Engineer: The target is a DUF1027 domain-containing protein from Bacilli, and the binder is a nanobody.

Target sequence: MTEPANSAETLHTPAHRVVQLKEDLIQIDDVSYQVVTNHKDGFQADALGDSFVTLLSKYDYIVGDWGFDQLRLRGFYADGHRHANRDQYISTLADYLYEFCNFGCAYFVLAKVPMTPGQQLN

Starting nanobody: QWQLVESGGGLVQAGGSLRLSCTASGFTSEIVFMGWYRQTAGNEREWVAFIFGTGYASYADSVKGRFTISRDNAKNTVYLQMNSLKPEDTAVYYCATLDSDYRGGLSWGQGTPVTVSS

Structure prediction before any mutation:
């Protein structure tokens, strides 16, 4: 039994629930992210929840783009991350967008941030 | 026409500090981030730091703990506070921006030289 009473949300539950804590601060699977870029309103919480996979939480950044009507997610590391390939560094974001975000598509950038003190009491 | 104007470079002794600034004007699209790269003779430009419009900053490992990037959105200006400078920080420092259209890649300033003497 998942959730009582709120049938619409219960019947369509994204794979991961995205909780919006503030205008530019969200939480997914108890990990906090700041929305540091939201180009053409590319950030959509329900779509993010549907596309998110837990493995993405290892990255320092998550970039979402809408190249062809579907949200794609890609993780990036802060530059110099010892286990990252150079093409996984956030400094290559412009190259990624140029190659994969056709025709100036909508996109957003999430940066992983420490959990805020208020969220410790959830 | 867009413009990036750097300032604040100069000569400083090892262990000293400098503060670089870069003011962006004339961009028609939202600036996604502003940042700093540096270059020594005969080498490719090396990323140093960048900052998003929200104030979120990221740094290269070689400068973490010593350099701080900050942004004044009202002035469309980014600053790089460089503390505990080392001779290996000697380079020409370039301001760079990525706008929301990302066409043509990064936009670059003309550069400001920094020399750290031992």
């Amino acid at each position: 039994m998942t959730e009582p009473a709120n049938s619409a949300e219960t019947l369509h539950t994204p794979a991961h629930r995205v909780v919006q804590l503030k205008e530019d601060l969200i939480q997914i699977d108890d990990v906090s992210y700041q929305v540091v870029t939201n180009h053409k309103d590319g950030f959509q919480a329900d779509a993010l929840g549907d596309s998110f996979v837990t493995l993405l939480s290892k990255y320092d950044y998550i970039v979402g783009d809408w190249g062809f009507d579907q949200l794609r997610l890609r993780g990036f590391y802060a530059d110099g991350h010892r286990h990252a390939n150079r093409d996984q560094y956030i400094s290559t974001l412009a190259d990624y967008l140029y190659e994969f975000c056709n025709f100036g598509c909508a996109y957003f950038v999430l940066a992983k941030v420490p959990m805020t003190p208020g969220q410790q009491l959830n | 026409q867009w413009q990036l104007v750097e300032s604040g470079g100069g000569l400083v002794q090892a262990g000293g500090s400098l503060r670089l600034s870069c003011t962006a004007s004339g961009f028609t699209s939202e600036i996604v981030f502003m940042g700093w790269y540096r270059q020594t003779a005969g080498n490719e430009r090396e990323w140093v730091a960048f900052i998003f419009g929200t104030g979120y900053a990221s740094y290269a490992d070689s400068v973490k703990g010593r350099f701080t990037i900050s942004r004044d959105n009202a002035k469309n200006t980014v600053y790089l506070q460089m503390n505990s400078l080392k001779p290996e920080d000697t380079a020409v420092y370039y301001c760079a921006t990525l706008d929301s259209d990302y066409r043509g890649g990064l936009s670059w300033g003309q550069g400001t030289p920094v020399t750290v003497s031992s």

Where is the site?

Analyst: It spans strands bearing target V36, Y61 and Y107, a helical stretch from I90 to Y98, and nearby loops. Every structure and binding outcome here comes from computation, not experiment. Numbering is sequential along each chain rather than by an antibody scheme.

Engineer: What does the first trial, F52L in CDR2, do?

Analyst: It is predicted to weaken binding greatly. Binder F52 rests against target V36, Y61 and V109, whereas the leucine variant has no reliable pose. This hydrophobic patch may need the broad aromatic ring.

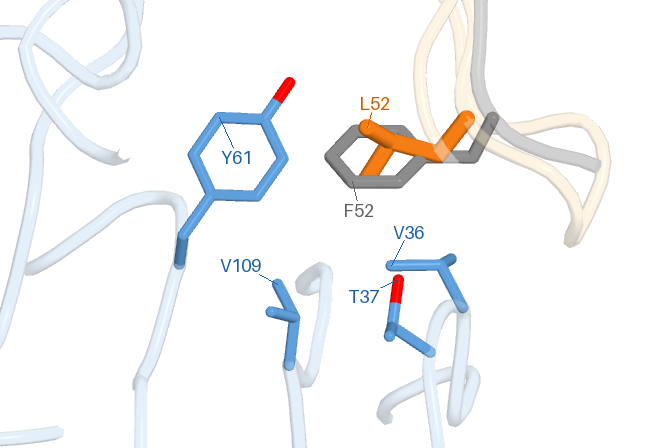
F52L laid onto the earlier pose, with the old side chain gray, the new one orange, and target V36, Y61 and V109 blue. In every panel, a dashed line is a polar contact in that particular model; a bond that most other predictions lack is treated as absent in the text.

Engineer: And S58F, also in CDR2?

Analyst: Predicted binding is far weaker than for the start. The serine hydrogen-bonds to target Y61. Phenylalanine lacks the hydroxyl and may crowd the interface, though the variant cannot be placed with confidence.

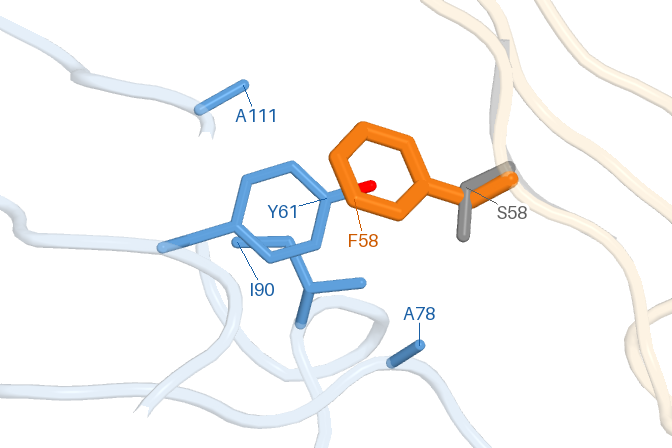
S58F laid onto the earlier pose, near target Y61, A78, I90 and A111.

Engineer: What about S100Y in CDR3?

Analyst: This mutation is predicted to strengthen binding and gives the new running best. Serine touches only target H39; tyrosine also reaches L97, F103 and Y107 and hydrogen-bonds to the backbone of N102, G104 and C105. That reach probably helps, but the pose shifts too. Among other changes, binder E30 gains a hydrogen bond to target H39, while binder T54 loses one to target Q34.

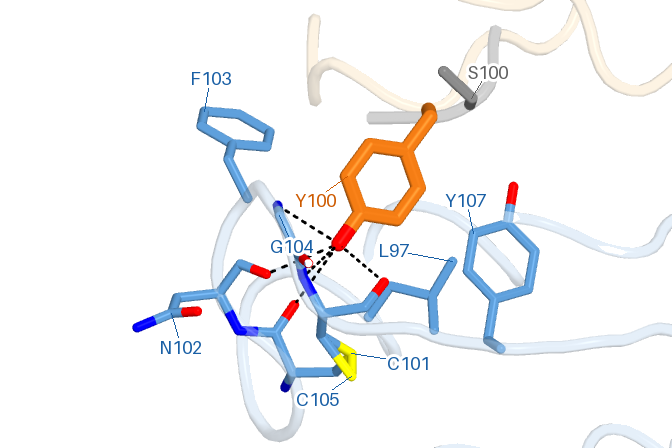
S100Y with the old binder laid onto the new pose, beside target L97, F103 and Y107.

Engineer: How does Y100W compare?

Analyst: It is predicted to weaken binding. Tryptophan keeps the same packing partners and adds target C101, but the backbone hydrogen bonds disappear, and binder F33 leaves target S91. Extra ring surface apparently cannot replace the fit of tyrosine.

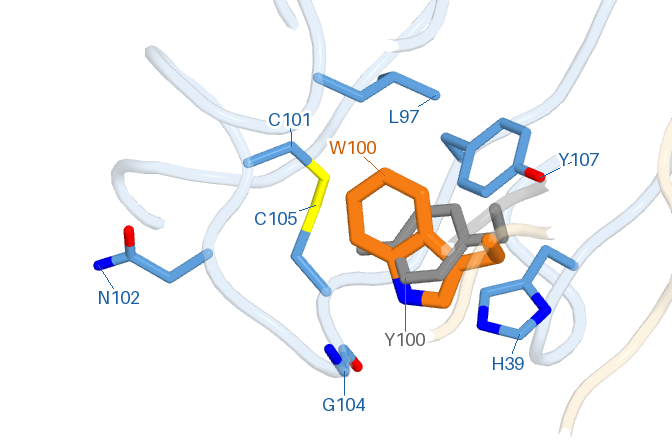
Y100W among target H39, L97, C101 and Y107.

Engineer: What happens with F52S and Y100R together?

Analyst: The pair is predicted to weaken binding. In a different pose, the serine only grazes target Q34, and the arginine skims target D24, V35 and V36. Two aromatic anchors go at once, so their separate costs are unknown.

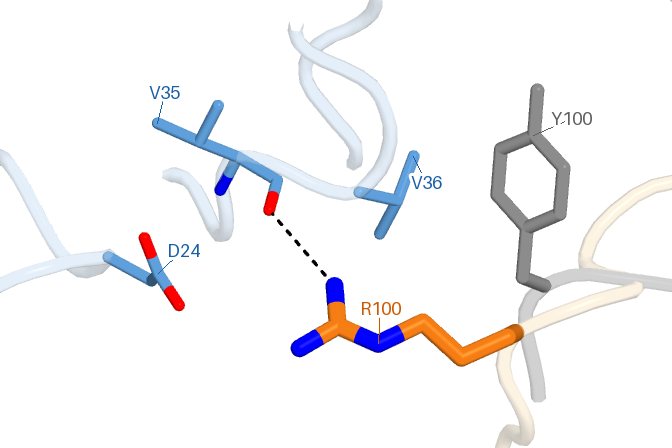
Y100R with the old binder laid onto the new pose, near target D24, V35 and V36.

Engineer: And T54G in CDR2?

Analyst: Weaker binding is predicted. Threonine lies against target V36, while glycine holds no lasting contact, and binder F50 also loses target Y61. Removing the side chain probably costs packing and may loosen the loop.

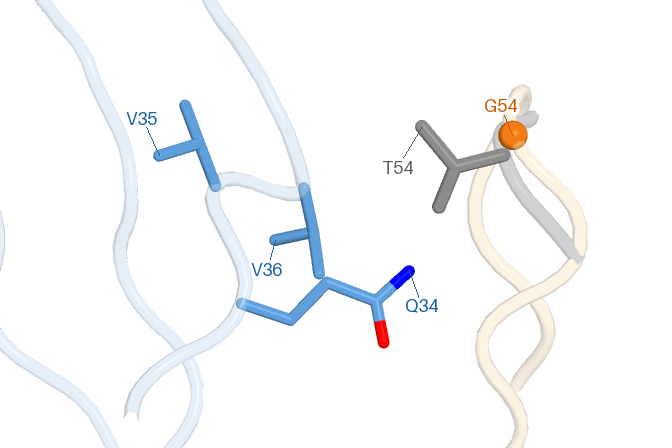
T54G beside target Q34, V35 and V36.

Engineer: What does D99F do in CDR3?

Analyst: It is predicted to strengthen binding greatly, and it joins S100Y in the running best. Either residue merely brushes target A94, so direct contact doesn't explain the gain. Elsewhere, binder F33 meets target I90, binder F50 trades target Y61 for D79, and binder S58 hydrogen-bonds to Y61. Replacing a charge with a hydrophobic ring may settle CDR3 into a more suitable shape.

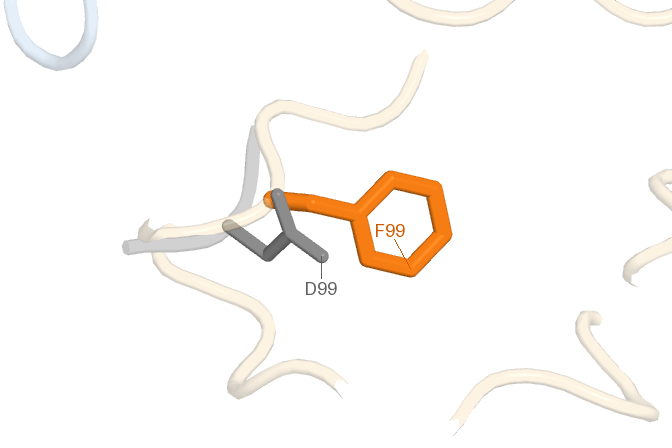
D99F, with no target residue close enough to be drawn.

Engineer: How about V32I in CDR1?

Analyst: Predicted binding is about the same, so the running best keeps valine. Valine lightly touches target T37, L93 and Y107. The longer isoleucine packs against L93, but binder L98 loses that same partner, perhaps an even exchange.

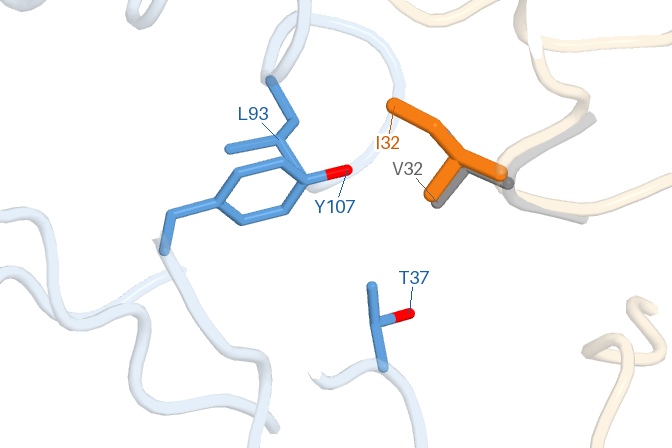
V32I near target T37, L93 and Y107.

Engineer: Back in CDR3, what about Y100D?

Analyst: That is predicted to weaken binding. In the running best, the tyrosine lies against target H39, L97 and Y107, now without its backbone hydrogen bonds. Aspartate keeps only Y107, adding a hydrogen bond to it, and binder D101 loses target F103. A short, charged group seems ill suited to this largely hydrophobic patch.

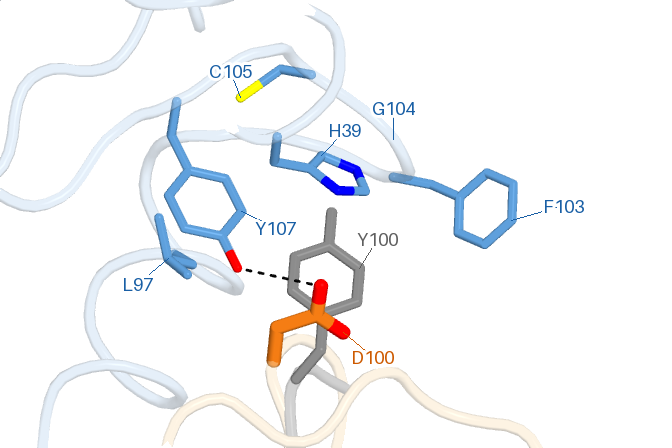
Y100D among target H39, L97, F103 and Y107.

Engineer: And E30H in CDR1?

Analyst: It leaves predicted binding essentially unchanged and is not kept. Glutamate's hydrogen bond to target H39 gives way to packing against H39 and Y107 and a hydrogen bond to Y107. Binder L98 loses target L93, which may offset any benefit.

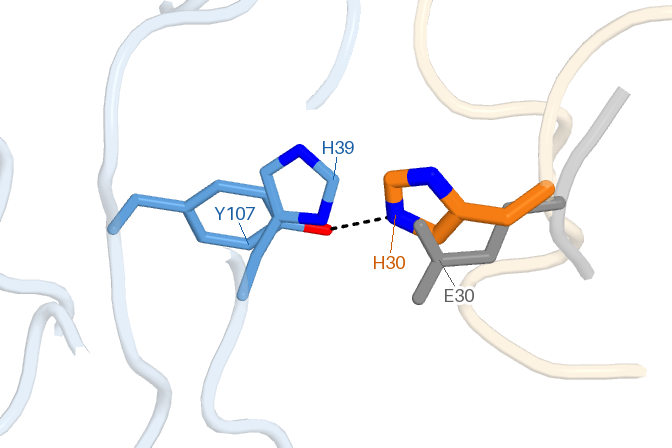
E30H beside target H39 and Y107.

Engineer: What if V32I comes with Y102S in CDR3?

Analyst: No real change in binding is predicted, and neither is carried forward. Binder I32 again takes over target L93 from binder L98. By now binder Y102 only skims target A94, and serine's contacts are similarly faint, so the ring seems to contribute little.

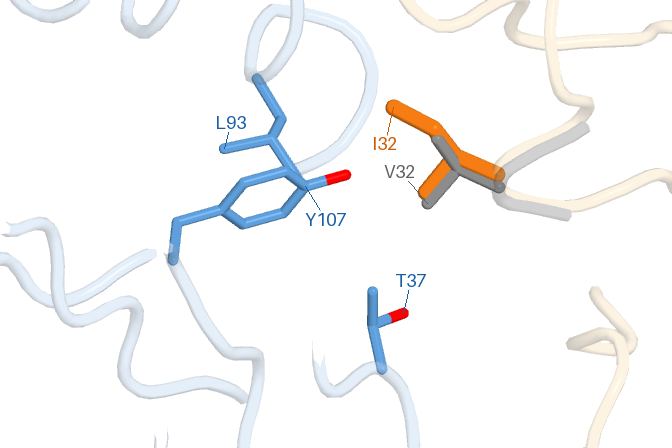
V32I from the paired mutations, near target T37, L93 and Y107.

Engineer: How does F50K in CDR2 fare?

Analyst: It is predicted to weaken binding. Phenylalanine sits against target D79 and I90; lysine gives up both for a hydrogen bond to target Y61, with no salt bridge to D79. Partly burying a charge may cost more than that bond returns.

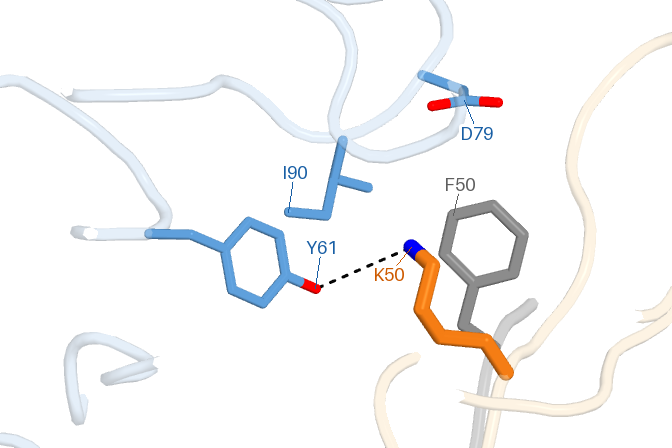
F50K near target Y61, D79 and I90.

Engineer: And V32I combined with F50I?

Analyst: Together they are predicted to strengthen binding, and both enter the running best. Binder I32 packs against target L93, while I50 only grazes target Y61 and I90. Binder W47, S58 and L98 lose contacts with target D79, Y61 and L93 respectively, so the contacts don't explain the gain. Since V32I alone is neutral, F50I appears to make the difference, though it may need I32 alongside it.

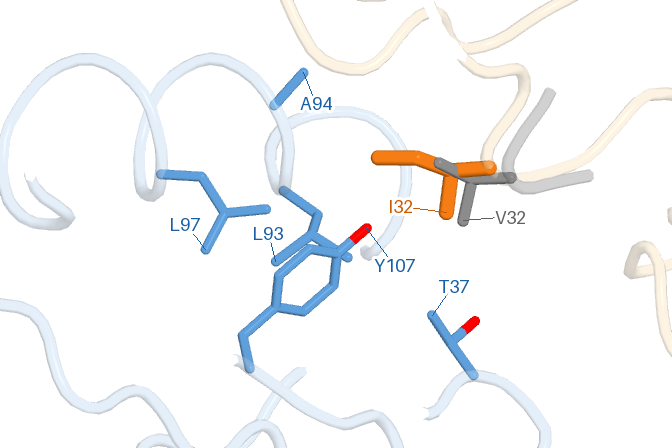
V32I among target T37, L93, A94, L97 and Y107.

Engineer: What about E30A in CDR1 with T54S in CDR2?

Analyst: Predicted binding holds level, so the running best stands. Alanine drops the hydrogen bond to target H39, while serine preserves the packing against target V36 and bonds to its backbone. Both mutations could be harmless, or their effects could cancel.

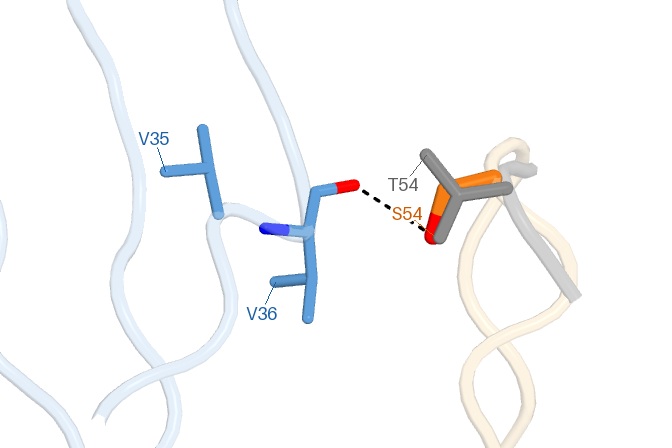
T54S beside target V35 and V36.

Engineer: What does Y102S do by itself?

Analyst: It makes little difference to predicted binding and is not kept. Tyrosine and serine both make only glancing contact with target A94 and D95, which fits a position at the interface's edge.

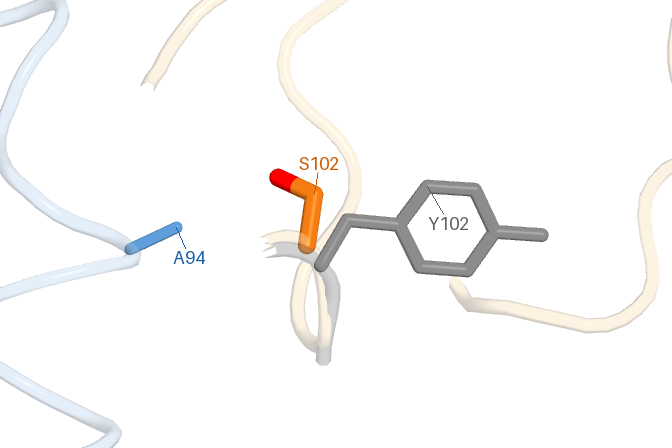
Y102S near target A94.

Engineer: And Y56F in CDR2?

Analyst: Binding is predicted to stay much the same, so tyrosine remains. Both rings cover target Q34, V36, A111 and V113, suggesting that the hydroxyl is dispensable.

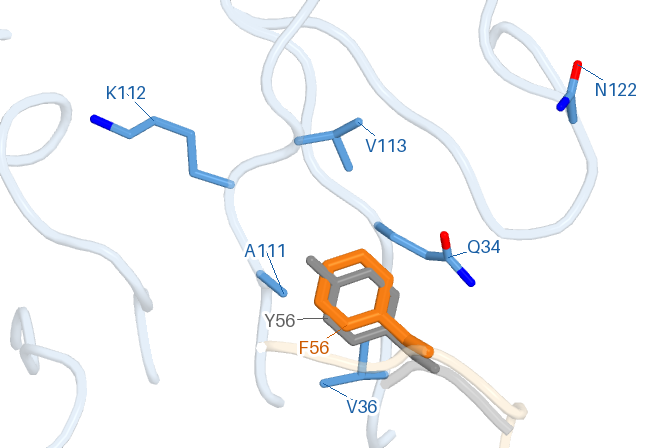
Y56F against target Q34, V36, A111 and V113.

Engineer: Which design is best overall?

Analyst: The one carrying V32I, F50I, D99F and S100Y. It has a confidently modelled interface and is predicted to bind far more strongly than the start.

Its sequence: QWQLVESGGGLVQAGGSLRLSCTASGFTSEIIFMGWYRQTAGNEREWVAIIFGTGYASYADSVKGRFTISRDNAKNTVYLQMNSLKPEDTAVYYCATLFYDYRGGLSWGQGTPVTVSS

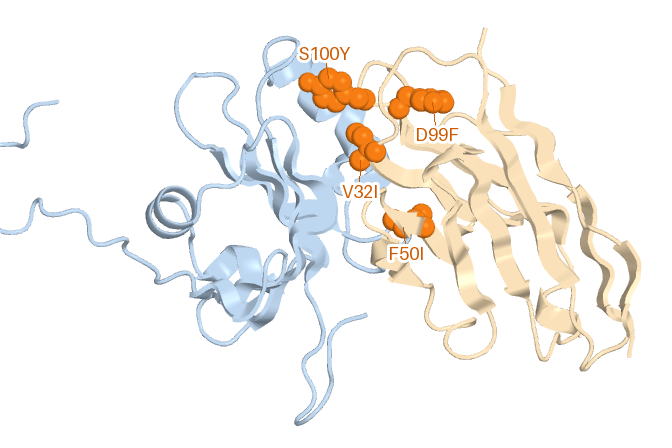
The final complex, with the target pale blue, the binder pale orange and side chains that differ from the start as orange spheres.

Engineer: What does this target want from a binder?

Analyst: The predictions favor aromatic rings on two patches. Binder F52 and a ring at 56 cover the strand surface around target V36, supported by threonine, or possibly serine, at 54. Binder Y100 meets target L97 and Y107, and tyrosine there outperforms serine, tryptophan and aspartate.

Along the target's helical stretch, the final model places hydrophobic binder I32, F33, L98 and L106, while the backbones of binder G104 and G105 hydrogen-bond to target D95. In the framework, Y37 hydrogen-bonds to target D79 and E44 forms a salt bridge with target R86. Of these positions, only 32 is varied in a trial.

The predictions also favor phenylalanine over aspartate at binder 99, and isoleucine at 50 alongside I32, although neither 99 nor 50 makes much direct contact. Binder positions 30 and 102 look tolerant. The changes to avoid, on these predictions, are removing the ring at 52, glycine at 54, a bulky ring at 58, and a charged side chain at 50 or 100.